# Tuning a minibinder for a DjlA domain protein

The target is a bacterial co-chaperone DjlA N-terminal domain-containing protein.

Target sequence: MNDDLLNPHSALIYIMVLVSAADNKMTDRELMQIGEQVRNLPIFQGFDEEELVPLSEDCAKKLSAPGGLNQVLDLIVASLPAKLSETAYAIACEIAAADLHVEQEELQLLQQLRYSLDLDRLTAAAIERGVRARHTTL

Starting binder: DDDDFSEEELERFALRILIRIARLIIFFLYLRFRRRGGDDDDDREEFIEEIADLEARMMRLVIRRLR

Structure prediction before any mutation:
């Protein structure tokens, strides 16, 4: 439905919700990371944090339809300006890395997202390495 | 047919995500409650009621998906 496209903030929230919910552990640190990204990243300037709840529920409603996961991913990609593809992927990778333990299903979701956003392999690898570098410990 | 998920696996994965979104929303409601102070019994009761209403709505989505 063409007039149901998401604004870019909503599309980014959907990404964070899906990636977080793909992880069977869903730690408090991962959930806090969503809040931190919304508060701190320049892309979210002007976004009302009160919208996290209704947007998450809207995502769930769309997911509940048959084939809903693919439809939601298609909606996200159709809704994002091309200039935000790298930002979206970086946000997704940060959510996935927050608890330092990435499940196989979460990795598959990230792979599907990378493909759908049409990110070249070098760009995606650079983002992944940057995220990994930020989570290295002594 | 070369996808990484069978049709059955994809539907099960989507269902797991749907169920876990409820946990995520409860966490967001808790953070909002803490940011609003959460100082009196009326705020606490409102928060508890919101959780119960959310759980009912999310259960309906899960049941609909299973059909």
């Amino acid at each position: 439905m063409n007039d149901d496209l998401l604004n870019p903030h909503s599309a980014l929230i959907y990404i964070m919700v899906l990636v977080s919910a793909a992880d069977n552990k869903m730690t408090d640190r991962e959930l806090m990371q969503i809040g931190e990204q919304v508060r701190n990243l320049p892309i979210f300037q002007g976004f009302d944090e009160e919208e996290l709840v209704p947007l998450s529920e809207d995502c769930a409603k769309k997911l509940s339809a048959p084939g809903g996961l693919n439809q939601v991913l298609d909606l996200i990609v159709a809704s994002l300006p091309a200039k935000l593809s790298e930002t979206a992927y970086a946000i997704a990778c940060e959510i996935a890395a927050a608890d330092l333990h990435v499940e196989q299903e979460e990795l598959q979701l990230l792979q599907q997202l990378r493909y759908s956003l049409d990110l070249d392999r070098l760009t995606a690898a650079a983002i992944e390495r940057g995220v990994r570098a930020r989570h290295t410990t002594l | 047919d070369d996808d990484d998920f069978s049709e059955e696996e994809l539907e099960r994965f989507a269902l797991r995500i749907l169920i876990r979104i409820a946990r995520l929303i409860i966490f967001f409601l808790y953070l909002r409650f803490r940011r609003r102070g959460g100082d009196d019994d009326d705020d606490r009761e409102e928060f508890i009621e919101e959780i119960a209403d959310l759980e009912a709505r999310m259960m309906r989505l899960v049941i609909r998906r299973l059909r």

Every structure and binding outcome here is predicted by computer, and none has been measured.

## Round 1

The binder mutations are D to S at position 3 and F to L at position 28. D3 has no steady contact, while F28 rests on target I34 and L52.

The modelled interaction is essentially unchanged, so the starting design remains the baseline. L28 trades target I34 for V53, suggesting that a smaller hydrophobic side chain can also serve this patch.

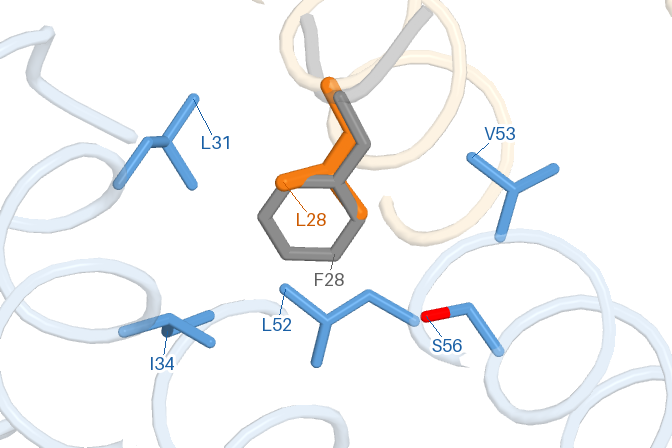
F to L at position 28 (old side chain gray, new orange), with target I34, L52 and V53 in blue. Each close-up shows one of several predicted models, with close polar atoms joined by dashes; a bond that most other predictions lack is treated as absent in the text.

## Round 2

Next come I to V at position 51, which lacks steady contacts, and L to V at position 61, which covers target A60, K61 and S64. Both lie in the binder's second helix.

The modelled interaction gets weaker, and the pair is dropped. V61 only grazes target S64, so valine is probably too short.

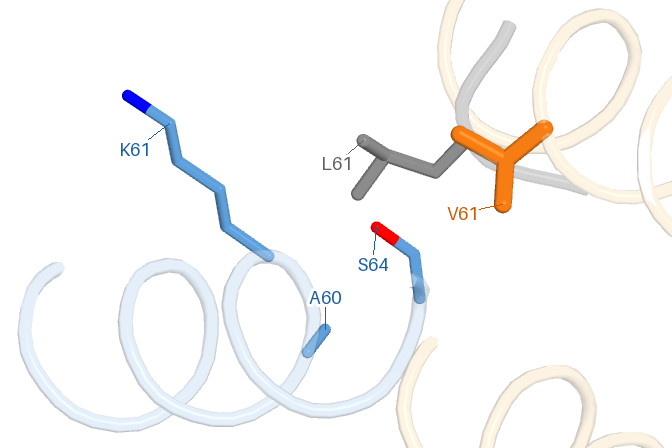
L to V at position 61, beside target A60, K61 and S64.

## Round 3

This round pairs D to M at position 1, which has no steady partner, with I to T at position 25, which touches target V53, S56 and E57.

Little changes in the modelled interaction, and the baseline stays. T25 keeps target V53 and hydrogen-bonds to S56, perhaps offsetting lost packing.

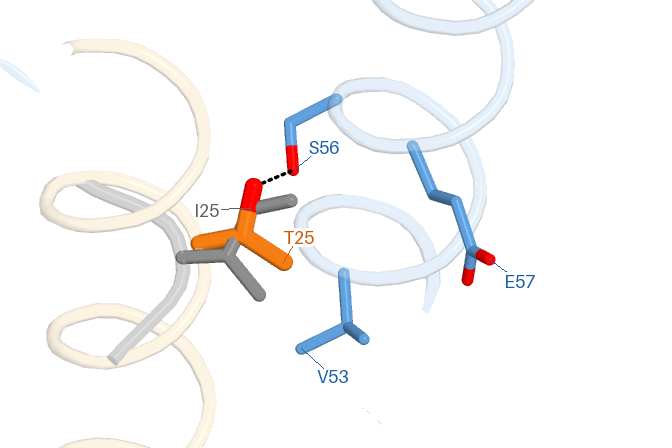
I to T at position 25, facing target V53, S56 and E57.

## Round 4

Two first-helix neighbours change: I to M at position 17 and L to I at position 18. The former contacts target A21, L63 and L69, the latter A60 and S64.

The modelled interaction gets stronger, making this the baseline. M17 meets target L18, A21 and L69, while binder I18 covers target L63 and S64. Flexible methionine and branched isoleucine may fit this largely hydrophobic surface better together.

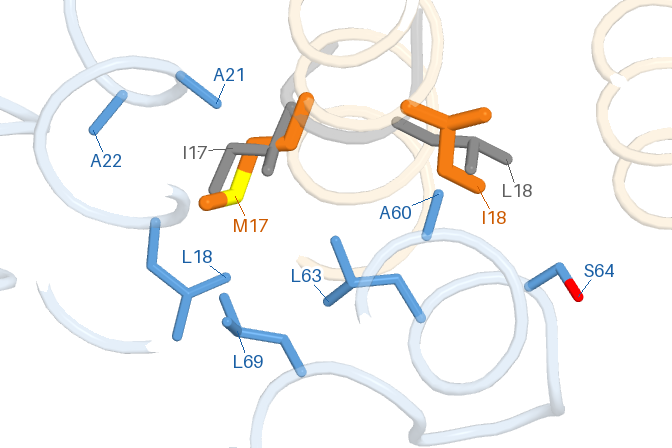
I to M at position 17 and L to I at position 18, among target L18, A21, L63, S64 and L69.

## Round 5

The mutations are E to R at position 11 and R to Y at position 57. Binder E11 hydrogen-bonds to the target's G67 backbone, and binder R57 forms a salt bridge with target E57.

Together they weaken the modelled interaction and are discarded. R11 finds no steady partner, and Y57 touches target E57 without pairing charges. Either loss could matter.

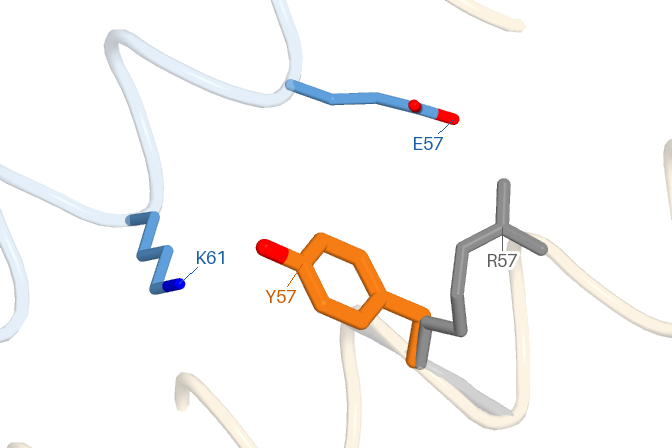
R to Y at position 57, near target E57 and K61.

## Round 6

This variant combines R to L at position 35, M to L at position 58 and L to H at position 61. R35 pairs with target E50, M58 touches target A60, and L61 spans target A60, K61 and S64.

The modelled interaction becomes much weaker, so the baseline stands. The salt bridge disappears, L58 merely brushes target A60, and H61 loses it altogether. Uncovering that alanine plausibly contributes.

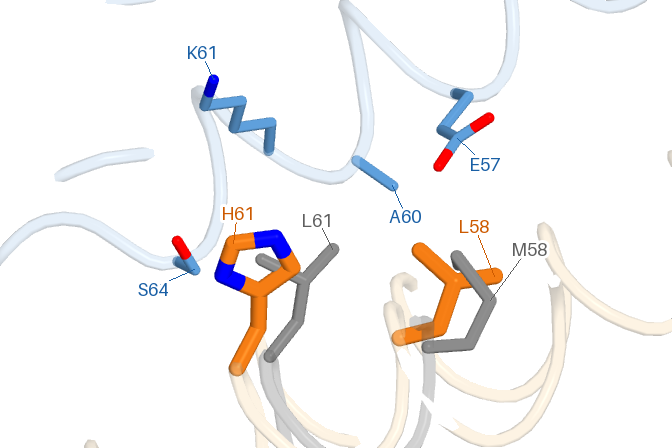
L to H at position 61 and M to L at position 58, around target A60, K61 and S64.

## Round 7

D to M at position 1 returns, with F to A at position 27 and L to S at position 54. D1 lacks steady contacts, F27 lies against target D28, L31 and M32, and L54 grazes target E57.

A stronger modelled interaction carries all three forward. M1 remains unengaged, A27 keeps only target L31, and S54 hydrogen-bonds to target E57. Serine probably suits that acidic neighbour better, though its effect is not isolated.

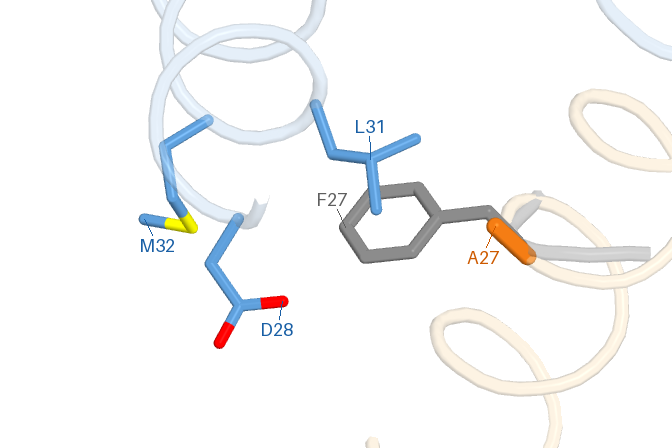
F to A at position 27, beside target D28, L31 and M32.

## Round 8

Here E to R at position 11 joins F to L at position 28. E11 bonds to the target's G67 backbone, and F28 currently touches target L31, I34 and L52.

The modelled interaction weakens, and neither is kept. R11 loses contact, while L28 sits on target L52 and V53. Since L28 was tolerated in round 1, arginine is the likelier cause.

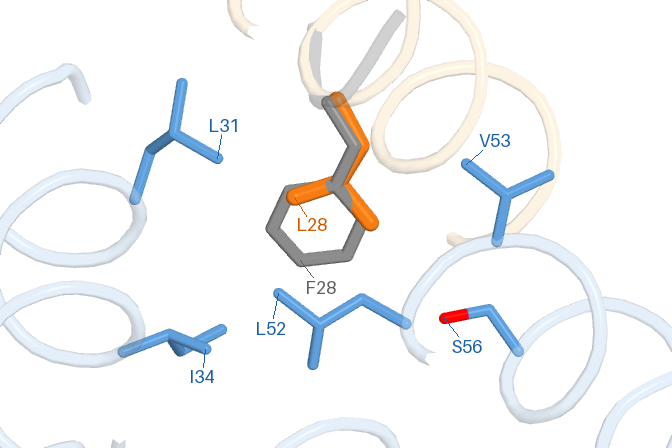
F to L at position 28, with target L31, I34, L52 and V53.

## Round 9

The binder takes A to K at position 14, M to V at position 17 and L to Q at position 61. A14 grazes target L63; M17 contacts target L18, A21, A22 and L69; L61 covers target A60, K61 and S64.

The modelled interaction is far weaker, leaving the baseline in place. No reliable pose emerges, so contacts cannot explain the drop, though disturbing two hydrophobic anchors is a plausible cause.

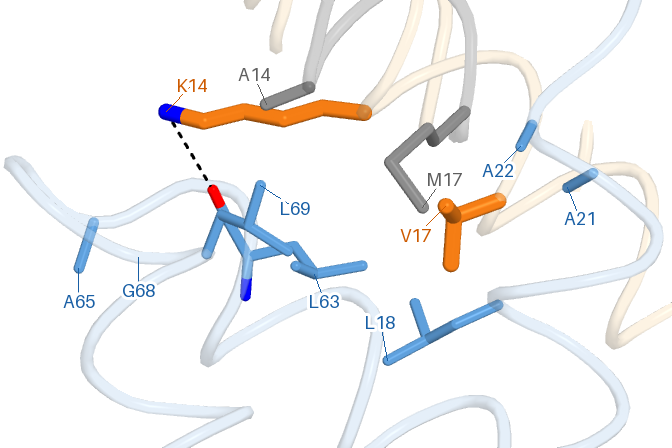
M to V at position 17 and A to K at position 14, near target L18, A21, L63 and L69.

## Round 10

Next are L to I at position 24, I to K at position 25 and S to G at position 54. L24 nestles against target V17, M26 and I34; I25 meets target V53, S56 and E57; S54 bonds to that same glutamate.

These greatly weaken the modelled interaction and are dropped. The binder cannot be placed with confidence. Partly burying a lysine could be costly, but the other mutations may share responsibility.

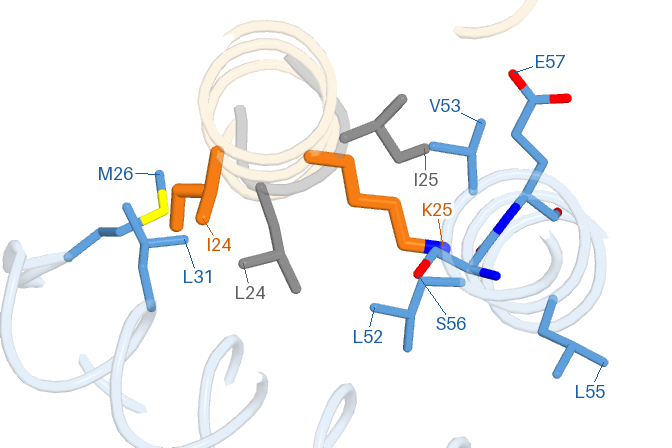
L to I at position 24 and I to K at position 25, overlaid on the baseline pose near target M26, V53 and S56.

## Round 11

This round tests E to W at position 11, F to L at position 28 and L to F at position 29. Their respective target partners are the G67 backbone; L31, I34 and L52; and V53.

The modelled interaction weakens sharply, and the baseline holds. W11 has no steady contact, L28 swaps target I34 for V53, and F29 also sits on V53. Binder I25 loses that valine, possibly through crowding.

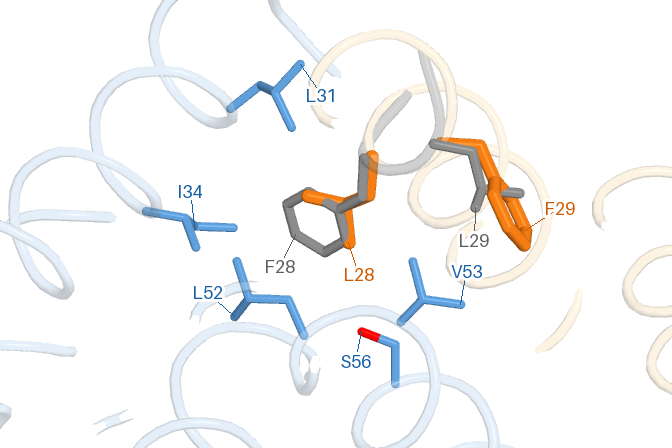
F to L at position 28 and L to F at position 29, against target I34, L52 and V53.

## Round 12

The pair is E to D at position 11 and F to I at position 13. E11 bonds to target G67, while F13 touches target A22, L69 and E105.

The modelled interaction stays about level, and neither is adopted. D11 only skims target G67, and I13 retains just target E105. The contacts do not explain why these losses cost so little.

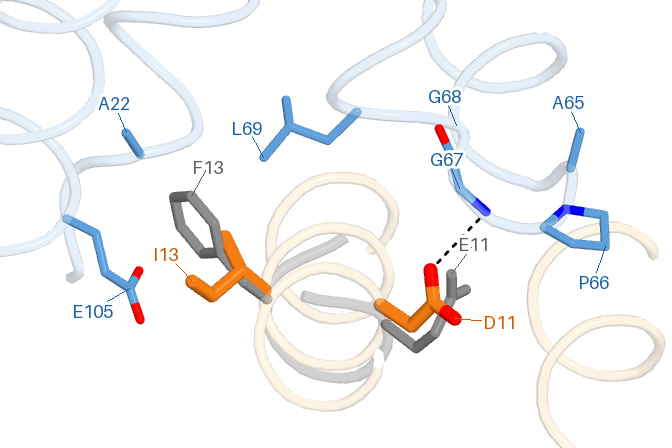
F to I at position 13 and E to D at position 11, with target A22, G67, L69 and E105.

## Round 13

The mutations are R to Y at position 23, which brushes target M26, and L to Y at position 29, which rests on target V53.

The result is a weaker modelled interaction, so both are set aside. Y23 has no steady partner, and Y29 still touches target V53. A bulky ring may fit less well there, but the contacts reveal little.

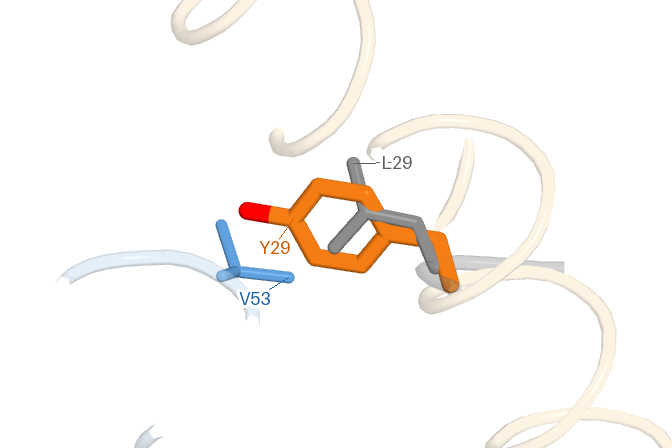
L to Y at position 29, beside target V53.

## Round 14

Now E to W at position 11 accompanies L to R at position 24. E11 bonds to target G67, and L24 lies among target V17, M26 and I34.

The modelled interaction gets much weaker, and the baseline is retained. There is no dependable pose. Charged arginine probably suits this greasy patch poorly, although W11 may also contribute.

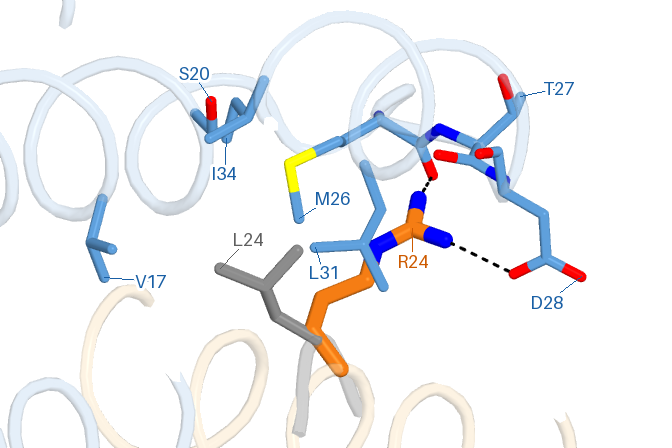
L to R at position 24, among target V17, M26, L31 and I34.

## Round 15

This variant has D to L at position 2 and L to Q at position 31. D2, in the opening loop, lacks steady contacts, while binder L31 touches the target's own L31.

The modelled interaction strengthens, and both join the baseline. L2 settles against target L69 and Q108, its backbone hydrogen-bonding to Q112. Q31 bonds to the target's L31 backbone and touches M32. Binder M1 also reaches target Q112. The gain may come from loop anchoring, glutamine's new bond, or both.

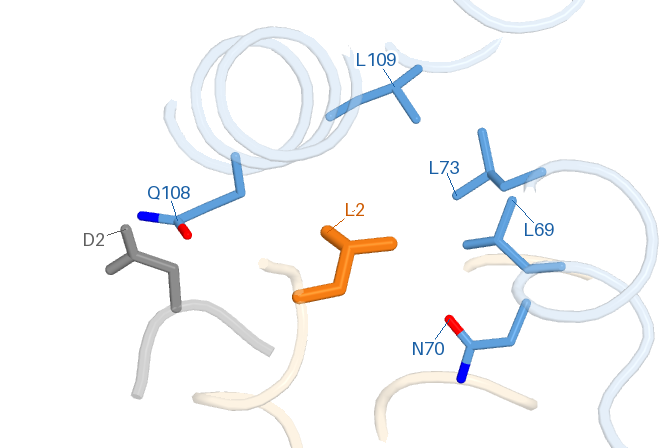
D to L at position 2, with the old binder overlaid on the new pose near target L69 and Q108.

## Round 16

The mutations are R to L at position 16, which forms a salt bridge with target E105, and L to K at position 29, which contacts target V53.

The modelled interaction comes out weaker, and neither is kept. K29 still touches target V53, but L16 has no steady partner. The missing salt bridge is a likely factor, alongside hydrogen bonds lost by binder Q31 and S54.

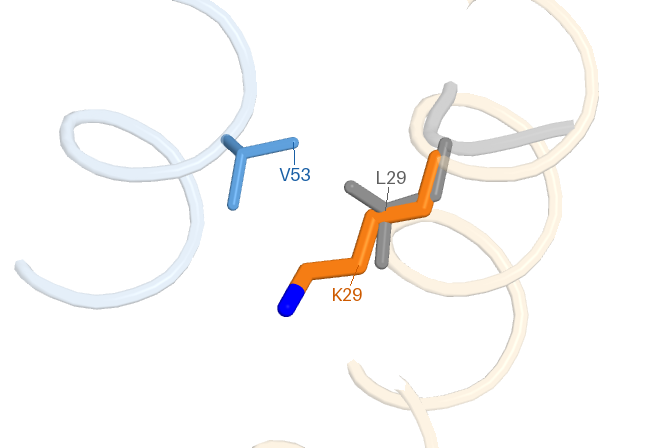
L to K at position 29, next to target V53.

## What this target wants

The best design comes from round 15, with a far stronger modelled interaction than the start.

Final binder: MLDDFSEEELERFALRMIIRIARLIIAFLYQRFRRRGGDDDDDREEFIEEIADSEARMMRLVIRRLR

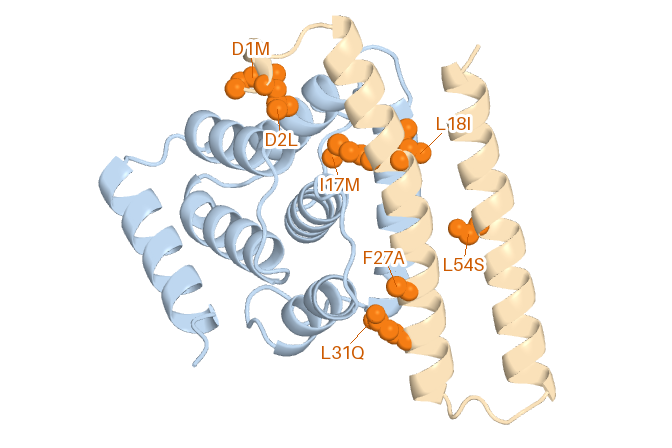
The final complex, with the target pale blue, the binder pale orange and side chains that differ from the start as orange spheres.

The predictions favor a hydrophobic face on the binder's first helix, formed by M17, I18, I21, L24, I25, F28 and L29, supported by M58 and L61 on the second. Smaller side chains are tolerated in places: isoleucine at 13, threonine at 25, alanine at 27 and leucine at 28.

Around that face, they favor matched polar partners: binder R16 with target E105, binder S54 and R57 with target E57, binder Q31 with the target backbone, and an acidic residue at binder position 11. Leucine at position 2 appears to extend the interface.

Binder changes to avoid include arginine or tryptophan at 11, positive charge at 24 or 25, rings or lysine at 29, and shorter or polar replacements for L61. Each accompanied weaker predicted binding, though always alongside other mutations, so individual blame remains an inference.